# Exploring a minibinder for a DUF2808 protein

The target is a DUF2808 domain-containing protein from Synechococcales.

Target sequence: MGRTLLLLTAVLWSGHSYAQTAFLDKREFSAKGGLVKVKLGVSHSRQGAVELTVRLKGAGKDDQTPGSILTESVSIVPRAFKIPPNKFRKVLISFEPKVTTRTPYFACVVYQPPVERMDRDGRAGGSMLLATESCSRFWVMP

Starting minibinder: MSKESEKDEDADVLYTKLPPSSDVDLVISDNVSSLEKNGFEVLDVKPFPAVDNGMPVIIINIIHRKRQ

Computed backbone of the complex, before any changes:
């Protein structure tokens, strides 16, 4: 019985592997002044500039899983932007959490790949399945 | 006396949700590289399949912390 390391990579280059990364230097915030301001850093390492959007989420099933998008009294500046590779963009998220215990939140960055050019017999595809989302957790103390 | 602050760092999670057709190994490699270039150390990588709103997805949790 021979054991051969067989690396069969059938490379179908339909893939747009887009590795956006969301950074937080500070992960603990106080709700004492009513307004919480979170500075999110966003970068990516792929070729060419990519367009990204930011949203704020609460926790879902547990404190490690993002839940629903939060929109009430949420300000995100800039909310959508394009950045070149190996650069980062600062995004300011401001909101007014009403918490009685230490509560998790997620700062999320979404990449939606562009639809292919209409030069090819244009069928707008359901590109929602191609979107990627990356979220960094932080905590708010009462 | 010298203290060892070896664990209980500010480790946290980068949660990434991908379409099921994604090249998971490439995404992991890119995210790990990006975190390391931006001053983080990766502690663990946990990919798994999941369902989100009735749609199959791949989740990748990357546990990381700031490099000292």
């Amino acid at each position: 019985m021979g054991r051969t390391l067989l690396l069969l990579t059938a490379v179908l280059w339909s893939g747009h592997s887009y590795a956006q990364t969301a950074f937080l230097d500070k992960r603990e915030f106080s709700a004492k002044g009513g307004l919480v301001k979170v500075k999110l850093g966003v970068s990516h390492s792929r070729q060419g500039a990519v367009e990204l959007t930011v949203r704020l989420k609460g926790a879902g099933k547990d404190d490690q899983t993002p839940g629903s998008i939060l929109t009430e009294s949420v300000s995100i500046v800039p909310r959508a932007f394009k950045i070149p590779p190996n650069k980062f963009r600062k995004v300011l998220i401001s909101f007014e959490p009403k918490v009685t215990t230490r509560t998790p939140y997620f700062a999320c960055v979404v990449y939606q790949p562009p639809v292919e050019r209409m030069d090819r017999d244009g069928r707008a595809g359901g590109s929602m399945l191609l979107a990627t989302e990356s979220c960094s957790r932080f905590w708010v103390m009462p | 006396m010298s203290k060892e602050s070896e664990k209980d760092e500010d480790a946290d999670v980068l949660y990434t949700k991908l379409p099921p057709s994604s090249d998971v190994d490439l995404v992991i490699s890119d995210n790990v590289s990006s975190l390391e270039k931006n001053g983080f150390e990766v502690l663990d990588v946990k990919p798994f399949p999941a369902v989100d709103n009735g749609m199959p997805v791949i989740i990748i949790n990357i546990i990381h912390r700031k490099r000292q």

All structures here are predicted, and effects on binding are computed from their interfaces rather than measured.

## 1. What does A11N do in a binder loop?

A11N is predicted to boost binding. Alanine only grazes the target's R27, whereas the asparagine residue makes backbone hydrogen bonds with target R27 and R137, which may anchor the loop. Binder Y15 also trades side-chain contact with target C135 for T65. This candidate becomes the working design.

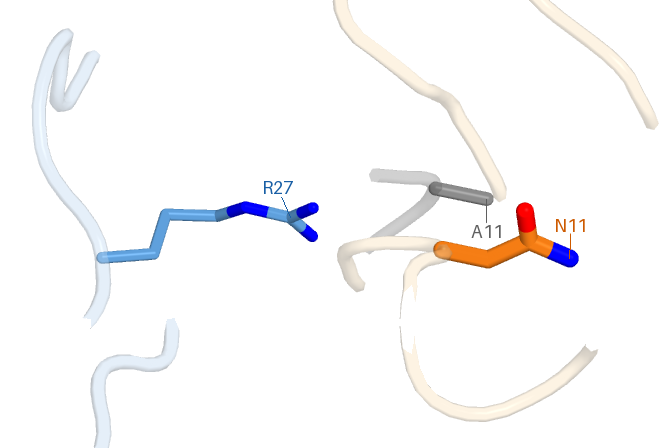
A11N beside target R27, with the old side chain gray, the new one orange and target residues blue. Here and below, any dashes link polar atoms that lie close in one sampled model; only those that persist from model to model count as bonds in the text.

## 2. Does the first strand need its aspartate at position 12?

With D12A, predicted affinity is about the same. Both residues rest against target R27, suggesting that this contact does not require a negative charge. The working design keeps D12.

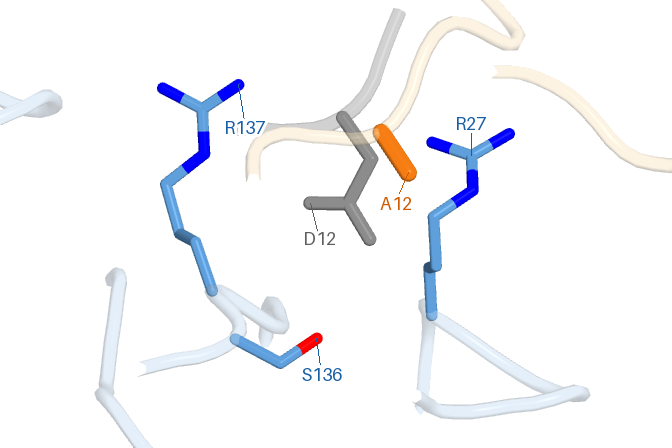
D12A with target R27, S136 and R137.

## 3. How does the larger ring of Y15W fare?

Predicted affinity rises with Y15W, and the substitution is kept. Both residues pair their backbone with target C135. Tyrosine lies against target T65 and P66, while tryptophan spans P66, E133 and C135, so its broader ring may cover the target strand better. Binder L14 also gains contact with target S136, and binder H64 with R27, although binder D10 loses its backbone hydrogen bond to R27.

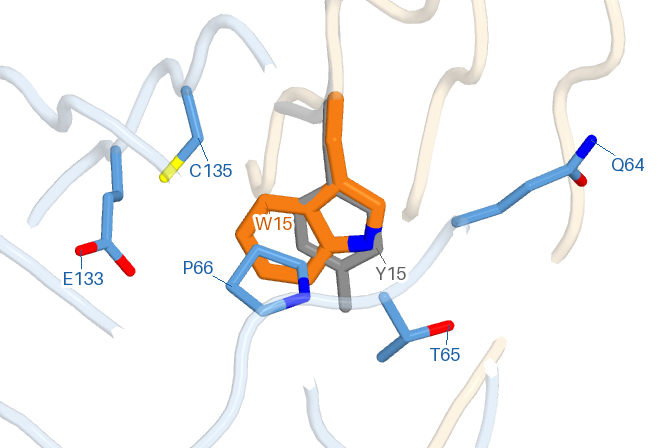
Y15W with target Q64, T65, P66, E133 and C135.

## 4. What happens when D8L, D12Q and S21D come together?

Predicted affinity is higher, and D8L, D12Q and S21D all join the working design. Binder positions 8, in the first helix, and 21, in a loop, have no consistent target contact before or after. Q12 gives up the aspartate's salt bridges to target R27 and R137, but stays against R27 and hydrogen-bonds to the backbone of target L24.

Binder E9 and D10 pick up a backbone hydrogen bond and a salt bridge, respectively, with R27, while a few contacts elsewhere disappear. No single substitution can take the credit.

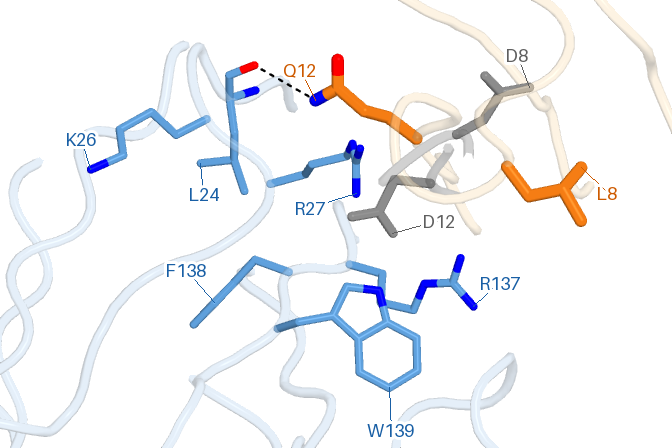
D12Q and D8L with target L24, K26, R27, R137, F138 and W139.

## 5. Can valine stand in for the binder's P19?

Predicted affinity falls sharply with P19V, so proline stays. It sits against target L130 in the loop after the binder's first strand. The valine candidate cannot be placed reliably on the target, leaving no new contacts to inspect. Proline's rigid ring may hold this loop in shape.

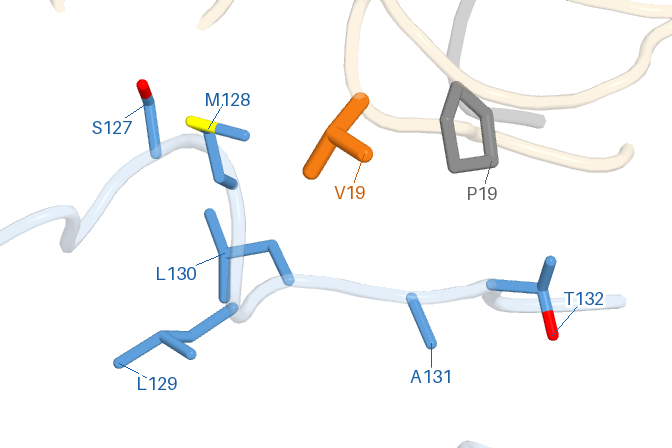
P19V with target S127, M128, L129, L130, A131 and T132.

## 6. What does E9L change in the first helix?

E9L leaves predicted binding essentially unchanged and is set aside. A backbone hydrogen bond to target R27 gives way to glancing contacts with target R102, R137 and W139, probably too light to bury the leucine usefully.

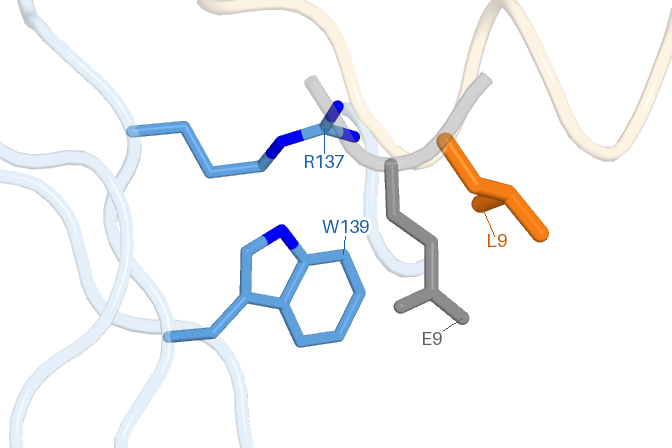
E9L near target R137 and W139, with the old binder overlaid on the new pose.

## 7. Does an aromatic ring at binder position 21 matter?

D21F makes little difference to predicted affinity, and D21 stays. Neither loop residue holds a contact with the target. Binder P19 and M55 newly meet target L129, without evident benefit.

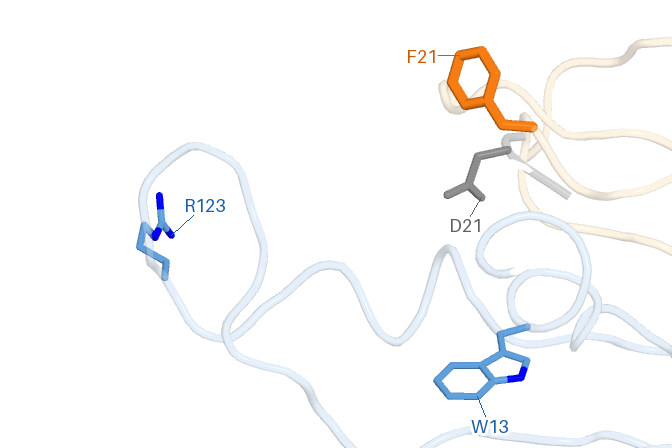
D21F with target W13 and R123.

## 8. How does the first helix respond to E9P?

Predicted affinity holds steady with E9P, which is not adopted. The backbone hydrogen bond to target R27 disappears, and proline finds no lasting partner. As with leucine here, that bond appears dispensable.

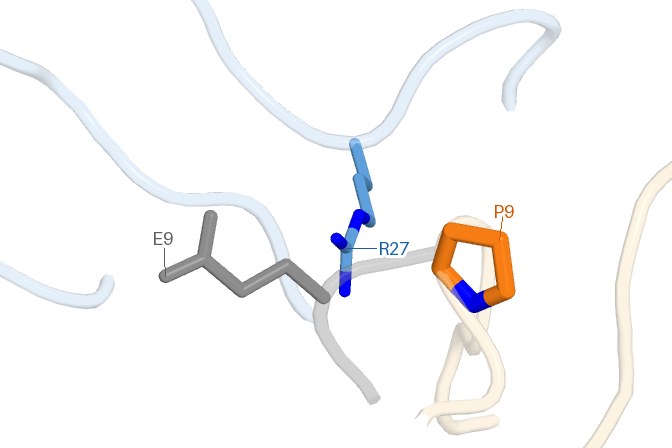
E9P near target R27, with the old binder overlaid on the new pose.

## 9. What comes of combining D21A, N31V and V57E?

Together, D21A, N31V and V57E are predicted to diminish binding greatly, and none is kept. Beforehand, binder D21 has no stable target partner, N31 in the second helix hydrogen-bonds to target T21, and V57 in the third strand brushes target L130.

The new complex is too uncertain to interpret. Valine may suit the helix poorly, or glutamate may bring charge into a nonpolar spot, but the effects cannot be separated.

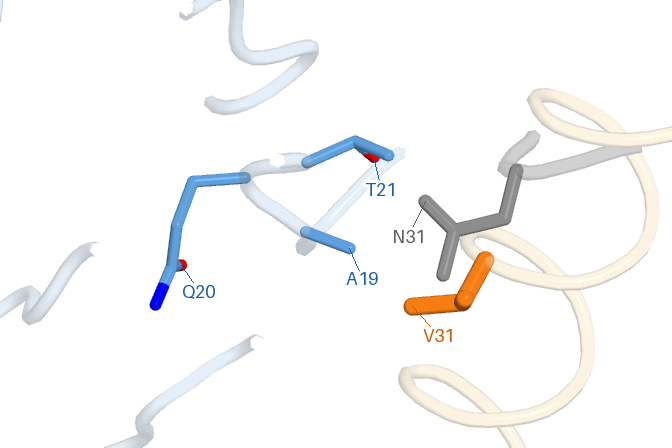
N31V with target A19, Q20 and T21.

## 10. What about N31L alone?

N31L has no clear effect on predicted affinity. It exchanges a hydrogen bond to target T21 for nonpolar contact with target A19, apparently an even trade. The working design is unchanged.

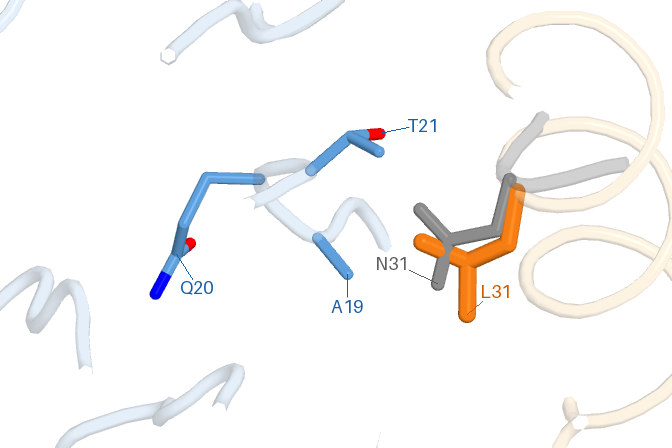
N31L with target A19, Q20 and T21.

## 11. Does the polar substitution L26Q make a difference?

Predicted binding stays level with L26Q, so leucine remains. In the second helix, leucine has no regular target contact, and glutamine only skims target H16 and S17.

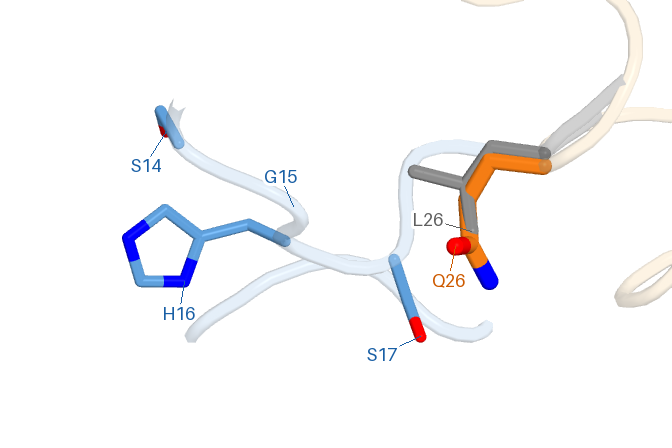
L26Q with target S14, G15, H16 and S17.

## 12. How do N31Q and S34T act together?

N31Q with S34T is predicted to boost binding, and both are carried forward. Glutamine, longer than asparagine, swaps the hydrogen bond to target T21 for bonds to the target's Q20 backbone and S134, linking separate stretches of the target chain.

T34 loses serine's hydrogen bonds to target T21 and S43 but still leans on T21, and binder V27 gains contact with target A19. Glutamine's reach is a plausible explanation, though neither substitution is tested alone.

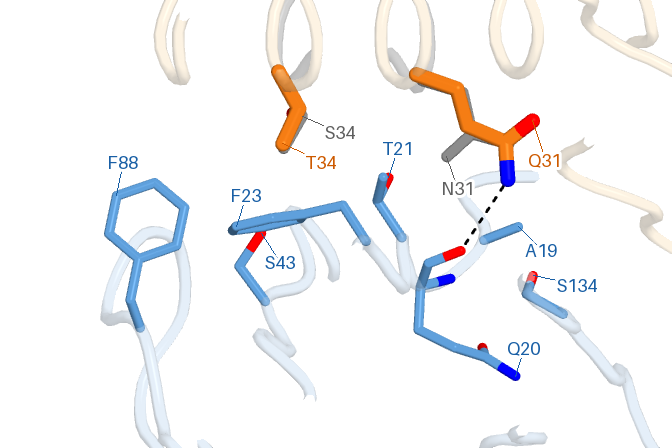
N31Q and S34T with target A19, Q20, T21, F23, S43, F88 and S134.

## 13. What does the added hydroxyl of F40Y do?

Predicted affinity is lower with F40Y, so the second strand keeps phenylalanine. Both rings meet target F23, and tyrosine adds a hydrogen bond to the backbone of target L24. However, binder D10 loses its salt bridge to target R27, and binder L14 loses contact with target A22 and S134. Accommodating the hydroxyl may cost more than its bond returns.

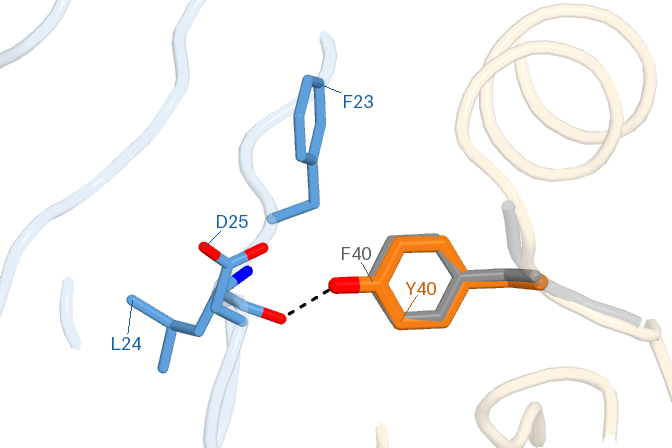
F40Y with target F23, L24 and D25.

## 14. Does L26Q behave differently in the current helix?

L26Q again leaves predicted affinity about where it was, and is dropped. Leucine now grazes target S17, while glutamine settles against target Y18. Loss of the salt bridge between binder D10 and target R27 may offset any gain.

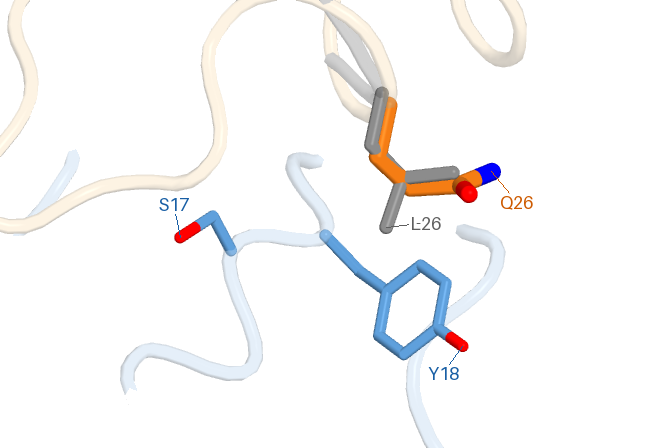
L26Q with target S17 and Y18.

## 15. How does methionine suit binder position 38?

N38M produces no real shift in predicted binding and is not retained. Asparagine, in the second helix, touches target F23, and the longer, nonpolar methionine also reaches target F88. Meanwhile binder V27 parts from target A19, perhaps cancelling the benefit.

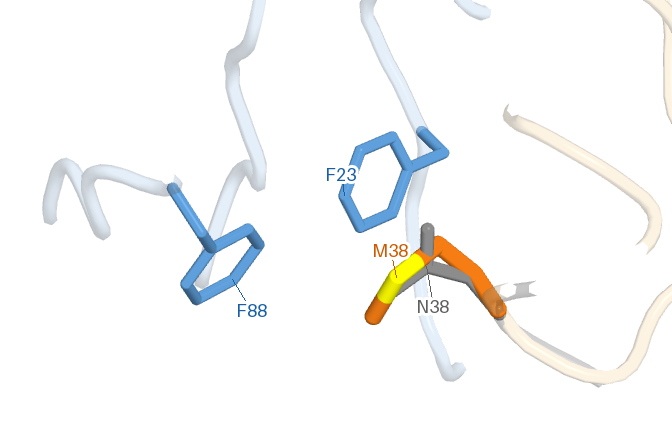
N38M with target F23 and F88.

## 16. What if L26Q and N38M are joined by I60V?

Predicted affinity is similar with L26Q, N38M and I60V, so the working design stands. Q26 loses leucine's faint contact with target S17, and M38 meets target F23 as asparagine does. Position 60, in the third strand, engages the target with neither residue.

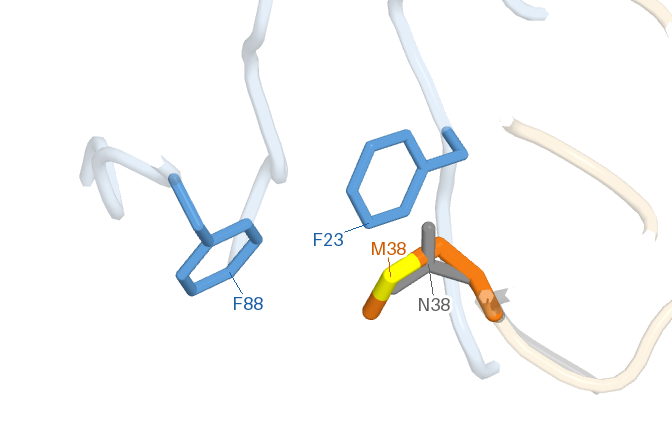
N38M with target F23 and F88.

## 17. What does the longer side chain of T16Q bring?

T16Q is predicted to diminish binding, and threonine stays in the first strand. Threonine hydrogen-bonds to target S134. Glutamine does too, while also pressing against it and bonding to the backbone of target Q20.

These are already the partners of binder Q31, so the site may become crowded. Consistent with that, binder L14 loses contact with target A22 and S134, and binder V27 with target A19.

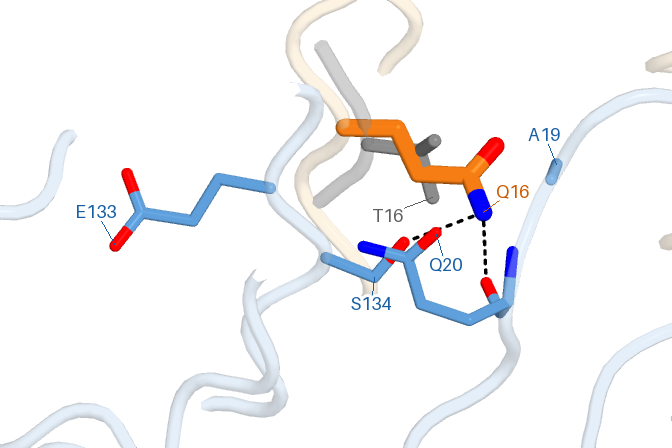
T16Q with target A19, Q20, E133 and S134.

## 18. Does the charge on the binder's D10 matter?

Removing it with D10N hardly moves predicted affinity, and D10 is kept. Asparagine preserves the backbone hydrogen bond to target R27 but loses the salt bridge and close packing. A new salt bridge between binder K66 and target D25 may compensate.

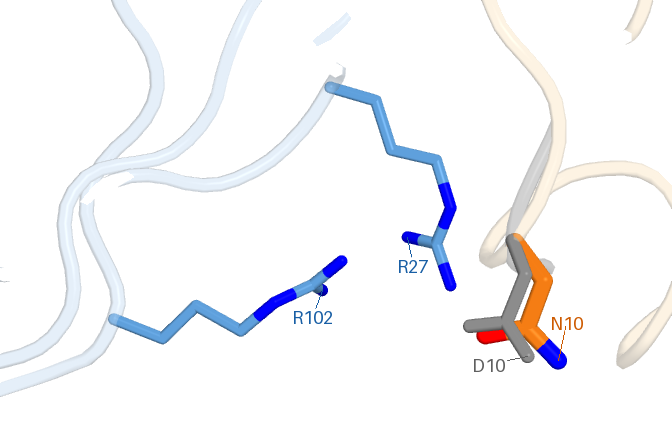
D10N with target R27 and R102.

## 19. How does D10N pair with N38M?

D10N with N38M gives much the same predicted affinity, and neither is adopted. N10 lies against target R27 and hydrogen-bonds to it in place of the salt bridge, while M38 adds target F88 to its F23 contact. As when made separately, both substitutions appear merely tolerated.

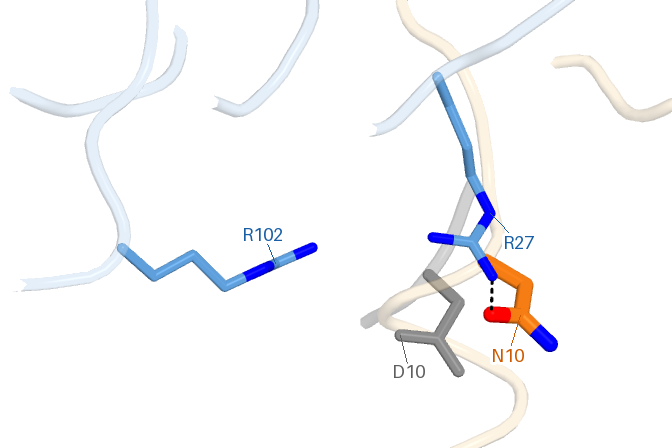
D10N in the paired candidate, with target R27 and R102.

## What does this target want from a binder?

The best design overall is candidate 12, carrying D8L, A11N, D12Q, Y15W, S21D, N31Q and S34T. Its predicted affinity is far higher than the starting design's, and its interface is modelled with confidence.

Final sequence: MSKESEKLEDNQVLWTKLPPDSDVDLVISDQVSTLEKNGFEVLDVKPFPAVDNGMPVIIINIIHRKRQ

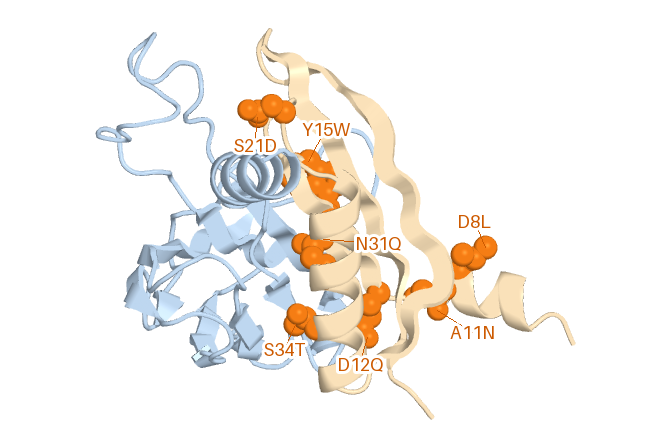
The final complex, with the target pale blue, the binder pale orange and the substituted side chains as orange spheres.

The predictions favor a binder strand that pairs with the target's own: binder V13, W15 and K17 bond backbone to backbone with target R137, C135 and E133. Along it, they favor a broad aromatic ring at 15 and a compact threonine at 16 facing target S134. Binder L14, L18 and P19 supply nonpolar contact with target A22, T132 and L130. At binder positions 10 to 12, polar residues suit target R27, R137 and the L24 backbone, and negative charge appears optional.

The second helix covers the target stretch from A19 to F23. Here the predictions favor the long, polar Q31 together with T34, while binder L35 meets target T21 and binder N38 and F40 meet target F23. Position 38 accepts methionine equally well, and the substitutions tried singly at 9, 21 and 26 offer little.

The models argue against P19V, T16Q, F40Y and the combination of D21A, N31V and V57E. In particular, an extra hydrogen bond is not predicted to help when, as with T16Q and F40Y, it comes with lost packing nearby.